# Side-chain swaps in a nanobody against an anti-sigma factor antagonist

The starting design is a nanobody modelled against a largely helical surface of an anti-sigma factor antagonist from Sphingobacteriaceae. All structures and outcomes here are computed predictions, not laboratory measurements.

Target sequence: MILRTHLLNNALIADIQLKEANLANAEQFKSELMSLINKGNKYVIVNFEQVIYVDSSFLGALVSALKLAMNNGGDIAVVGLNNDIRSLFQLVRLDKVFRIYTNTQEALTGA

Starting nanobody: QVQLQESGGGLVQAGGSLRLSCTTSGFTSRILAISWFRQAPGEEREFVGAIRWFGGITDYADSVKGRFTISRDNAKNTFYLQMNSLKTEDTAVYYCAAIVYDDDDDYIVDSYDYWGQGTQVTVSS

Co-folded model of the target and the binder:
């Protein structure tokens, strides 16, 4: 299990239990996250707090899950990015695509 | 491929309003965001604002905040740039662009910018 989850208000918090989020685990991450969305969780907060490295394959899995969430009338927010990962999001323009917050509390207040 | 067509440009007096349209077609299911840019003669293209494809987060350049609004027609693949309180420095060719991600075939995040041809906005004093 890559994701540890809990409900808070109307959002599902999905904590990534990986330090390195890469090609080796991207498919399992996609499967777990999409399963949560298909179970009816409309608003999912994906927490990168423990993650120190991502690659493009993992980001592709995240984008695929966002497409599913948005198609079901929901959304995915991203929290807990370190500076290097935040720079990668900006480089590939995912900062224009995802709602990005510093932490879970800010994501829950929305804006 | 994704195709974009701007319309609605023209001549307007300072203080006036104008609404631009960006119509999208083709493989639009791969579009995640629409952005507006502008370019005055001899200048670099300048970001104006962006909206997510399925709503509702918008982002604006500081120079246009409070004056410009981006919206989408829910029934159509059309996005709007409503420009109010226009100034002569808003004179430019306005472009829309789509941020497209293709990740279905090979698990690689590839992003592409698709651009329209542009529409001229001229603000006279």
């Amino acid at each position: 299990m890559i994701l540890r989850t809990h409900l808070l208000n109307n959002a599902l918090i999905a904590d990534i239990q990986l330090k390195e989020a890469n090609l080796a685990n991207a498919e399992q991450f996609k499967s777990e996250l999409m399963s949560l969305i298909n179970k009816g969780n409309k608003y999912v907060i994906v927490n990168f707090e423990q993650v120190i490295y991502v690659d493009s394959s993992f980001l592709g899995a995240l984008v695929s899950a966002l497409k599913l969430a948005m198609n079901n009338g929901g959304d995915i927010a991203v929290v807990g990015l370190n500076n290097d990962i935040r720079s990668l999001f900006q480089l590939v323009r995912l900062d224009k695509v995802f709602r990005i917050y510093t932490n879970t509390q800010e994501a829950l207040t929305g804006a | 491929q994704v195709q974009l067509q701007e319309s609605g440009g023209g001549l307007v007096q300072a203080g006036g309003s104008l609404r631009l349209s960006c119509t999208t077609s083709g493989f639009t299911s791969r579009i995640l965001a629409i952005s507006w840019f502008r370019q005055a003669p001899g200048e670099e293209r300048e970001f104006v604002g962006a909206i997510r494809w399925f709503g509702g987060i918008t982002d604006y350049a500081d120079s246009v905040k409070g004056r410009f609004t981006i919206s989408r027609d829910n029934a159509k693949n059309t996005f709007y740039l409503q420009m109010n309180s226009l100034k002569t420095e808003d004179t430019a060719v306005y472009y829309c662009a789509a941020i497209v991600y293709d990740d279905d075939d090979d698990y690689i995040v590839d992003s592409y910018d698709y651009w329209g041809q542009g529409t001229q906005v001229t603000v006279s004093s």

Numbering runs sequentially along each chain, not by an antibody scheme. In the binding loop CDR1, Leu32 rests against target Lys67 and Val97. In CDR2, Arg52 and Asp59 form salt bridges with target Asp75 and Lys96. In CDR3, Tyr101 lies against target Val63 and Leu94, while Asp103 and Asp113 pair with target Lys67 and Arg93.

Each candidate is compared with its parent, the best design so far. Swaps carry forward only when a candidate becomes the parent.

## 1. Positions 56 and 107

Swapping glycine 56 to serine and tyrosine 107 to threonine gives a predicted loss. Gly56 only grazes target Arg99, as Tyr107 does target Ser56 and Ser57. These marginal contacts do not explain the result, and the candidate has no reliable pose.

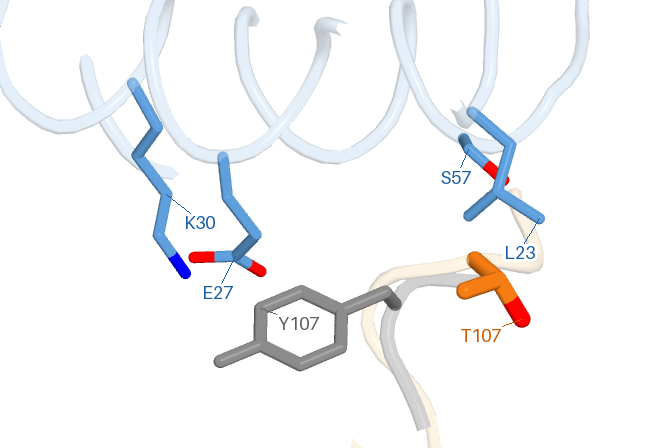
Tyrosine 107 (gray) to threonine (orange), with target Glu27, Lys30 and Ser57 (blue). These views use one predicted model apiece and draw its polar contacts as dashes; only those that persist from model to model count as bonds in the text.

## 2. Positions 52 and 112

Arginine 52 to leucine with tyrosine 112 to glutamate is predicted to be very damaging. Arg52 pairs with target Asp75 and hydrogen-bonds to the backbone of target Val97. Leucine's side chain can do neither, a plausible cause, though the new pose is uncertain and the second swap may contribute.

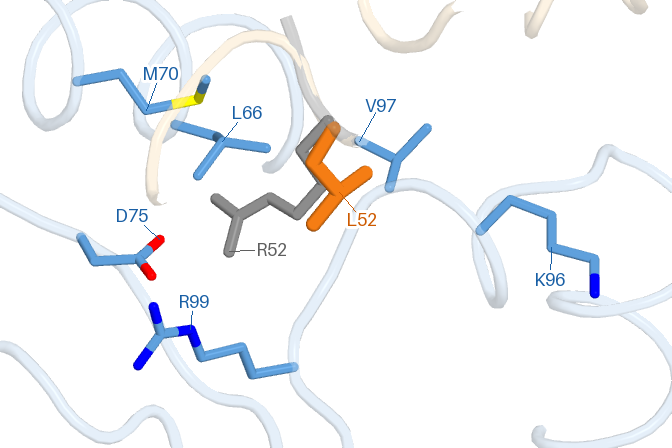
Arginine 52 to leucine, overlaid on the parent's pose near target Asp75 and Val97.

## 3. Positions 32 and 101

With leucine 32 to valine and tyrosine 101 to leucine, predicted affinity is lower. The candidate cannot be placed confidently. Both side chains shrink, which may loosen packing, and leucine cannot reproduce Tyr101's hydrogen bond to the backbone of target Val92.

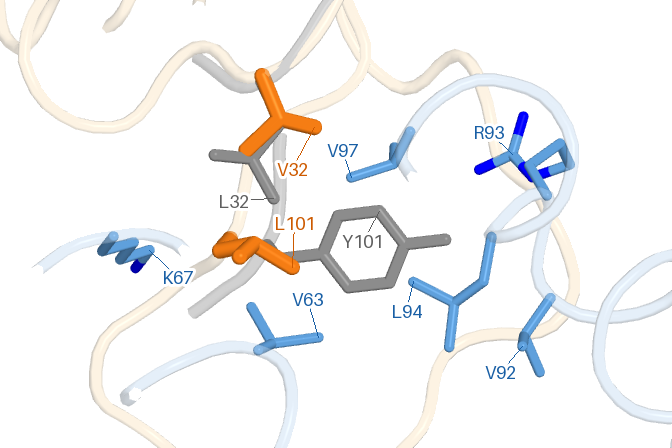
Leucine 32 to valine and tyrosine 101 to leucine, overlaid on the parent's pose near target Val63, Leu94 and Val97.

## 4. Positions 57 and 101

Isoleucine 57 to leucine with tyrosine 101 to phenylalanine brings a predicted gain and becomes the parent. Leu57 keeps the contact with target Arg99. Phe101 gives up the hydrogen bond and settles against target Gly60, Val63 and Ser64. A nonpolar ring may suit this patch of small side chains, although neither swap is tested alone.

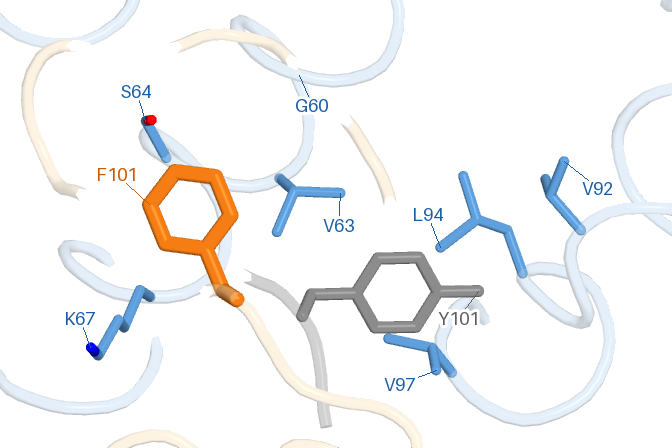
Tyrosine 101 to phenylalanine, beside target Gly60, Val63 and Ser64.

## 5. Positions 32 and 109

Leucine 32 to valine and valine 109 to leucine produce a large predicted loss. In the parent, Leu32 meets target Val63 and Val97, and Val109 meets target Leu59. No dependable pose emerges, but both swaps stay hydrophobic, suggesting that size and shape matter.

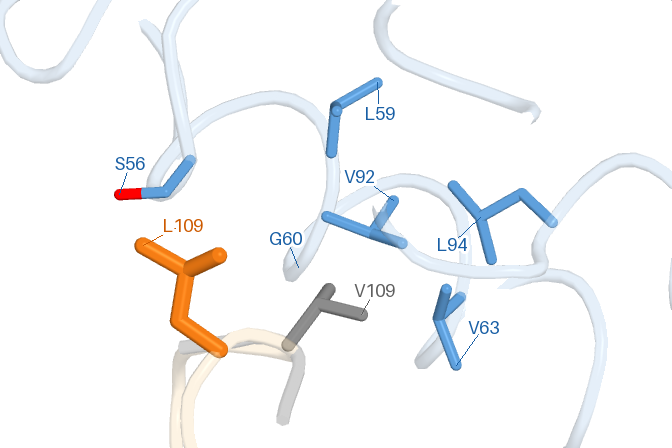
Valine 109 to leucine, near target Leu59 and Val92.

## 6. Positions 99 and 112

For isoleucine 99 to tyrosine with tyrosine 112 to glutamine, predicted affinity is much lower. Both original residues lean on target Arg93, and Ile99 also on target Lys96. A ring at 99 may crowd them while glutamine offers less surface, but the new geometry is unresolved.

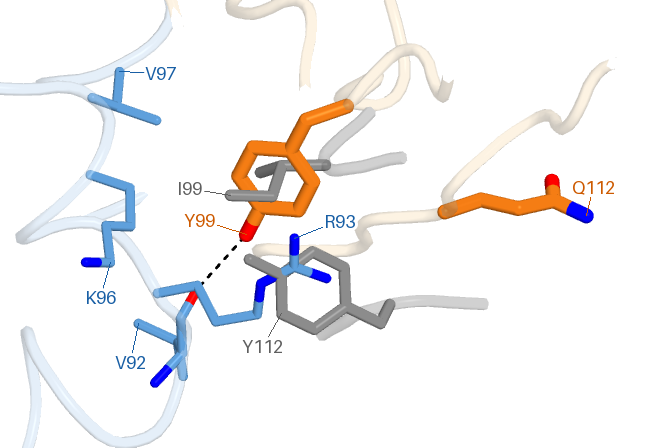
Isoleucine 99 to tyrosine and tyrosine 112 to glutamine, near target Arg93 and Lys96.

## 7. Positions 52 and 54

Changing arginine 52 to isoleucine and phenylalanine 54 to asparagine is predicted to be severely damaging. The pose is uncertain. Isoleucine has no charge to offer target Asp75, and polar asparagine is probably a poorer partner than phenylalanine for target Met70.

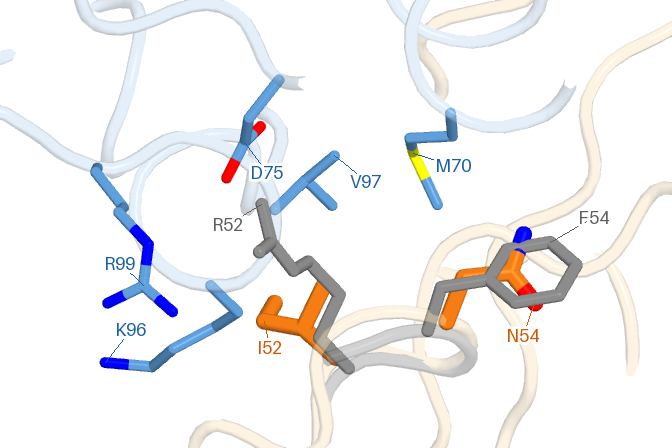
Arginine 52 to isoleucine and phenylalanine 54 to asparagine, overlaid on the parent's pose near target Met70 and Asp75.

## 8. Positions 59 and 112

Aspartate 59 to glutamate with tyrosine 112 to histidine yields a predicted loss, without a trustworthy pose. Glutamate keeps the charge, but its extra length may strain the salt bridge to target Lys96. Histidine may also cover target Arg93 less well than tyrosine.

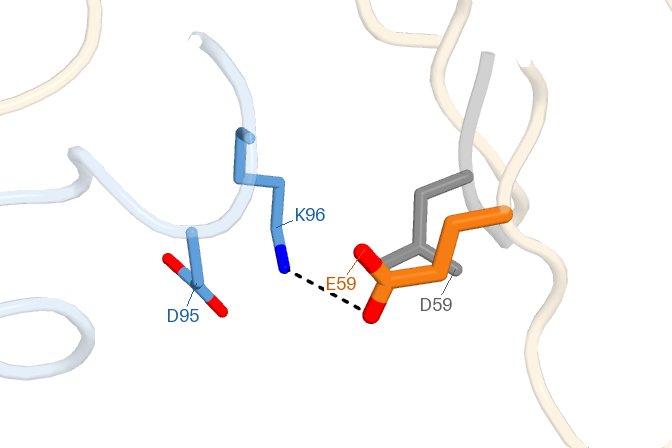
Aspartate 59 to glutamate, beside target Asp95 and Lys96.

## 9. Positions 34 and 107

Isoleucine 34 to valine with tyrosine 107 to arginine is predicted to be advantageous, and both carry forward. Neither new residue contacts the target steadily, and Tyr107's hydrogen bond to target Glu27 disappears. Elsewhere, the binder's Gly56 backbone gains a hydrogen bond to target Arg99, so the benefit may be indirect.

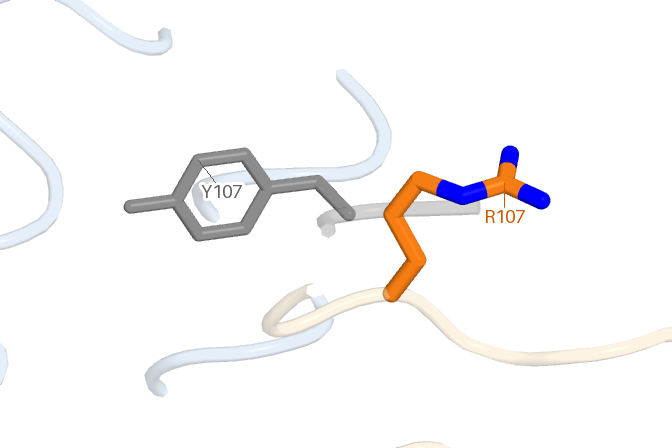
Tyrosine 107 to arginine, with the earlier binder overlaid on the new pose and no target residue close enough to draw.

## 10. Positions 106 and 111

After aspartate 106 to glycine and serine 111 to leucine, predicted affinity is lower. Leu111 adds packing on target Val92 and Leu94, and binder Asp113 regains its salt bridge to target Arg93. However, Asp106's bridge to target Lys30 and Gly56's bond to target Arg99 both vanish, perhaps outweighing those additions.

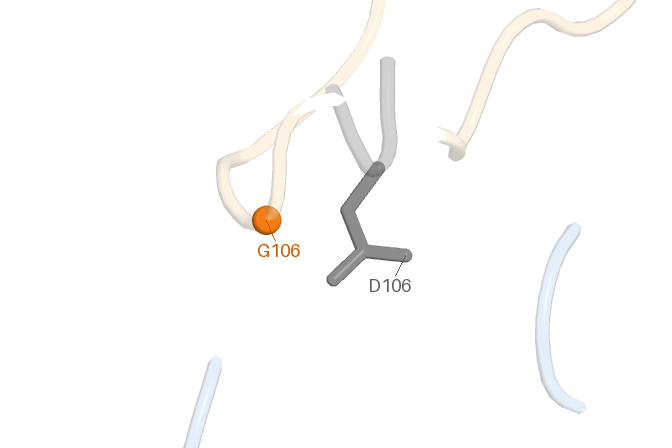
Aspartate 106 to glycine, with the earlier binder overlaid on the new pose and no target residue in range.

## 11. Positions 57 and 112

Leucine 57 to phenylalanine and tyrosine 112 to glutamate give a large predicted loss. Tyr112 packs against and hydrogen-bonds to target Arg93, whereas Glu112 hardly reaches it despite the opposite charge. Phe57 only brushes target Arg99, which loses its bond to binder Gly56. Either change could be responsible.

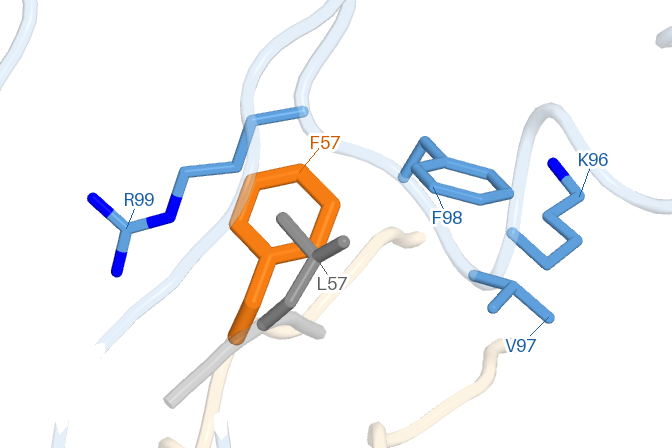
Leucine 57 to phenylalanine, near target Phe98 and Arg99.

## 12. Positions 56 and 108

Glycine 56 to arginine with isoleucine 108 to tryptophan is predicted to be highly damaging, and the placement is unreliable. Ile108 fits against target Leu59, Val63 and Leu94, where tryptophan may be too bulky. Arginine at 56 would also bring positive charge near target Arg99.

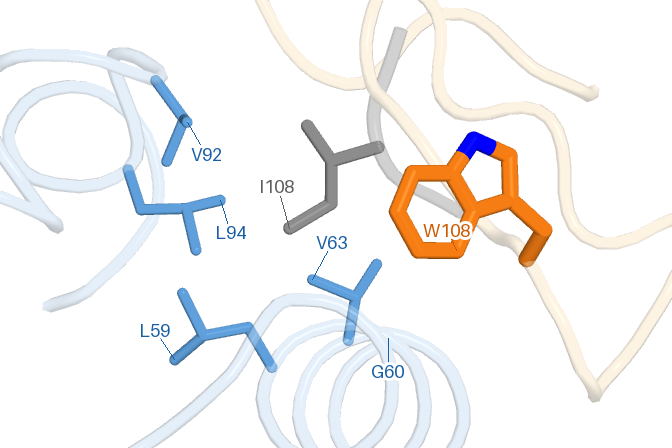
Isoleucine 108 to tryptophan, overlaid on the parent's pose near target Leu59, Val63 and Leu94.

## 13. Positions 52 and 103

With arginine 52 to lysine and aspartate 103 to proline, predicted affinity is far lower. No clear pose emerges. Lysine stays positive but may not span target Asp75 and the Val97 backbone as arginine's forked tip does. Proline removes the partner of target Lys67 and could distort CDR3.

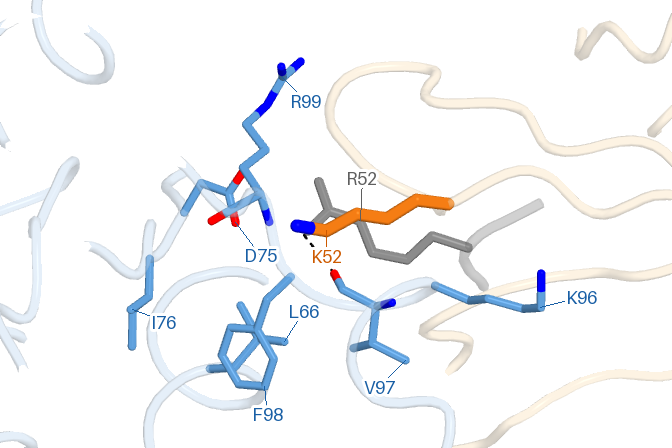
Arginine 52 to lysine, near target Asp75 and Val97.

## 14. Positions 101 and 106

Phenylalanine 101 to leucine plus aspartate 106 to tryptophan causes a large predicted loss. The new contacts are unknown, but the swaps remove the ring covering target Gly60, Val63 and Lys67 and the charge paired with target Lys30. Both may matter.

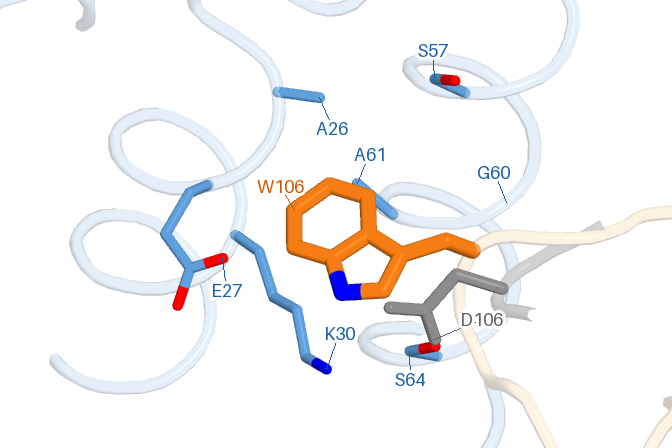
Aspartate 106 to tryptophan, near target Glu27, Lys30 and Ser64.

## 15. Positions 57 and 59

Swapping leucine 57 to lysine and aspartate 59 to serine is predicted to be strongly damaging. Serine cannot keep the salt bridge to target Lys96, and lysine may be repelled by target Arg99. Without a reliable pose, this remains an inference.

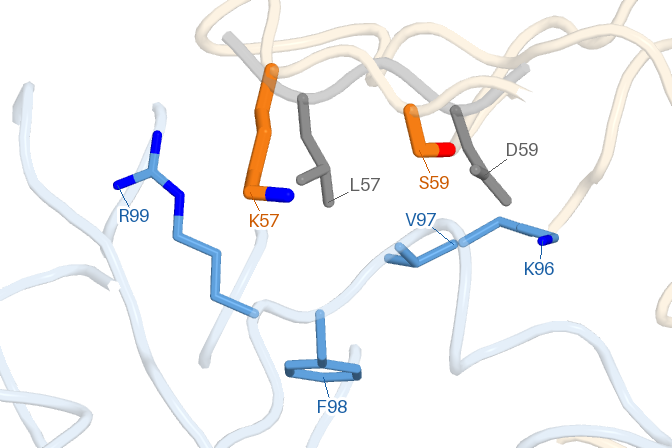
Leucine 57 to lysine and aspartate 59 to serine, near target Lys96 and Arg99.

## 16. Positions 52 and 108

Arginine 52 to histidine with isoleucine 108 to glutamine leaves predicted affinity much lower and the pose unsettled. Histidine, shorter and mostly neutral, probably cannot bridge to target Asp75. Glutamine would put a polar group against target Leu59, Val63 and Leu94.

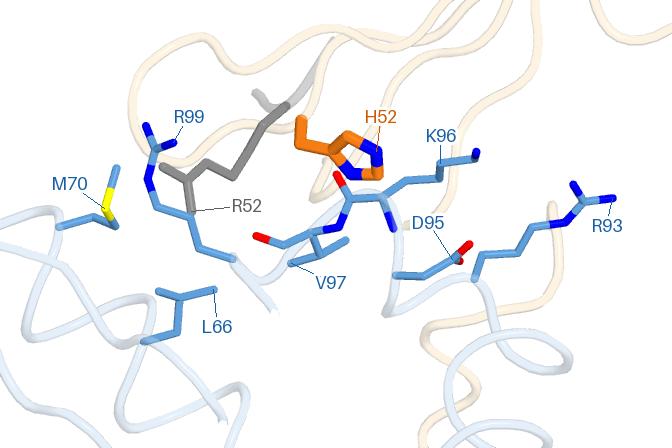
Arginine 52 to histidine, overlaid on the parent's pose near target Met70 and Val97.

## 17. Positions 29 and 54

Serine 29 to phenylalanine and phenylalanine 54 to valine result in a predicted loss. Position 29 keeps its backbone hydrogen bond to target Lys67, and Val54 still touches target Met70. Valine's smaller surface, or the lost bond from binder Gly56 to target Arg99, may account for the decline.

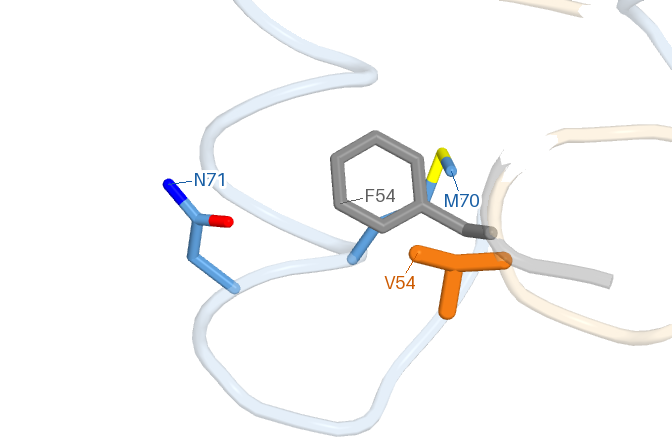
Phenylalanine 54 to valine, beside target Met70 and Asn71.

## 18. Positions 30 and 53

Arginine 30 to serine with tryptophan 53 to arginine gives a predicted gain and becomes the parent. Neither position holds a steady target contact before or after. The backbone bond to target Arg99 moves from binder Gly56 to Gly55, suggesting a loop adjustment, but direct contacts do not explain the gain.

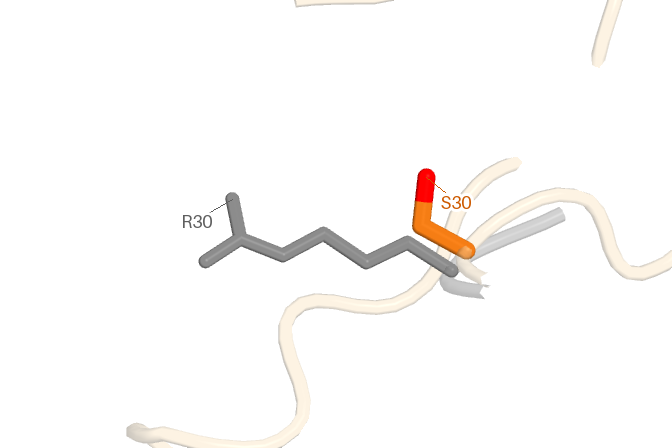
Arginine 30 to serine, with no target residue near enough to show.

## 19. Positions 108 and 110

Isoleucine 108 to leucine with aspartate 110 to tyrosine is predicted to be damaging. Tyr110 gains packing on target Val92, but Leu108 only skims target Val63 and Leu94, where isoleucine sits firmly. Isoleucine's branching may fit this patch better.

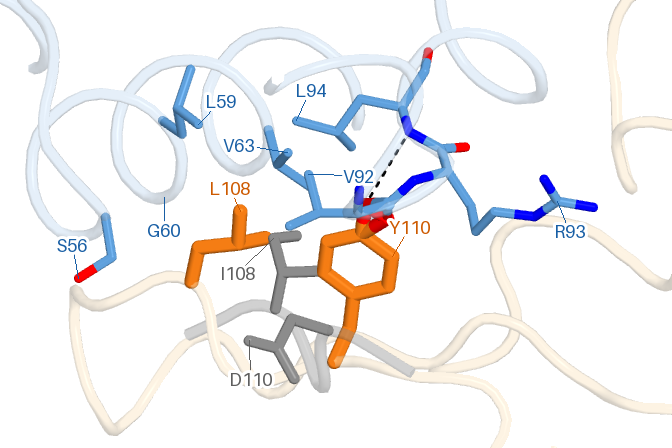
Isoleucine 108 to leucine and aspartate 110 to tyrosine, near target Val63, Val92 and Leu94.

## The final design

Candidate 18 is the best overall, carrying Ser30, Val34, Arg53, Leu57, Phe101 and Arg107. Its predicted affinity is much higher than the starting design's, and its interface is modelled with moderate confidence.

Final nanobody: QVQLQESGGGLVQAGGSLRLSCTTSGFTSSILAVSWFRQAPGEEREFVGAIRRFGGLTDYADSVKGRFTISRDNAKNTFYLQMNSLKTEDTAVYYCAAIVFDDDDDRIVDSYDYWGQGTQVTVSS

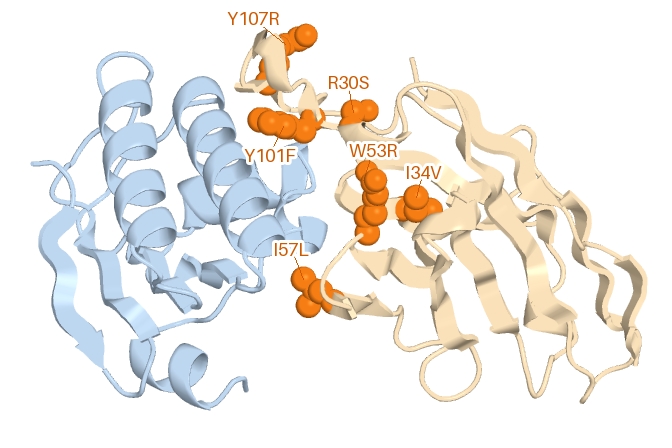
The final complex, with the target pale blue, the binder pale orange and the changed side chains as orange spheres.

## What this target wants

Because the swaps come in pairs, each preference is an inference.

At the hydrophobic patch around target Val63, Leu94 and Val97, the predictions favor closely fitted nonpolar binder residues: Leu32, Ile99, Ile108 and an aromatic ring at 101, phenylalanine in the best design.

Around that patch, they favor matched charges. Binder Arg52 engages target Asp75 and the Val97 backbone, and every candidate replacing it shows a large predicted loss. Binder aspartates 59, 103 and 106 meet target Lys96, Lys67 and Lys30, respectively. The predictions also favor binder Tyr112 against target Arg93, and Leu57 and a CDR2 glycine backbone against target Arg99.

They disfavor removing these salt bridges, adding positive charge at binder 56 or 57, and assuming that similar hydrophobic side chains are interchangeable. Positions without steady target contact are worth exploring while the central contacts stay intact.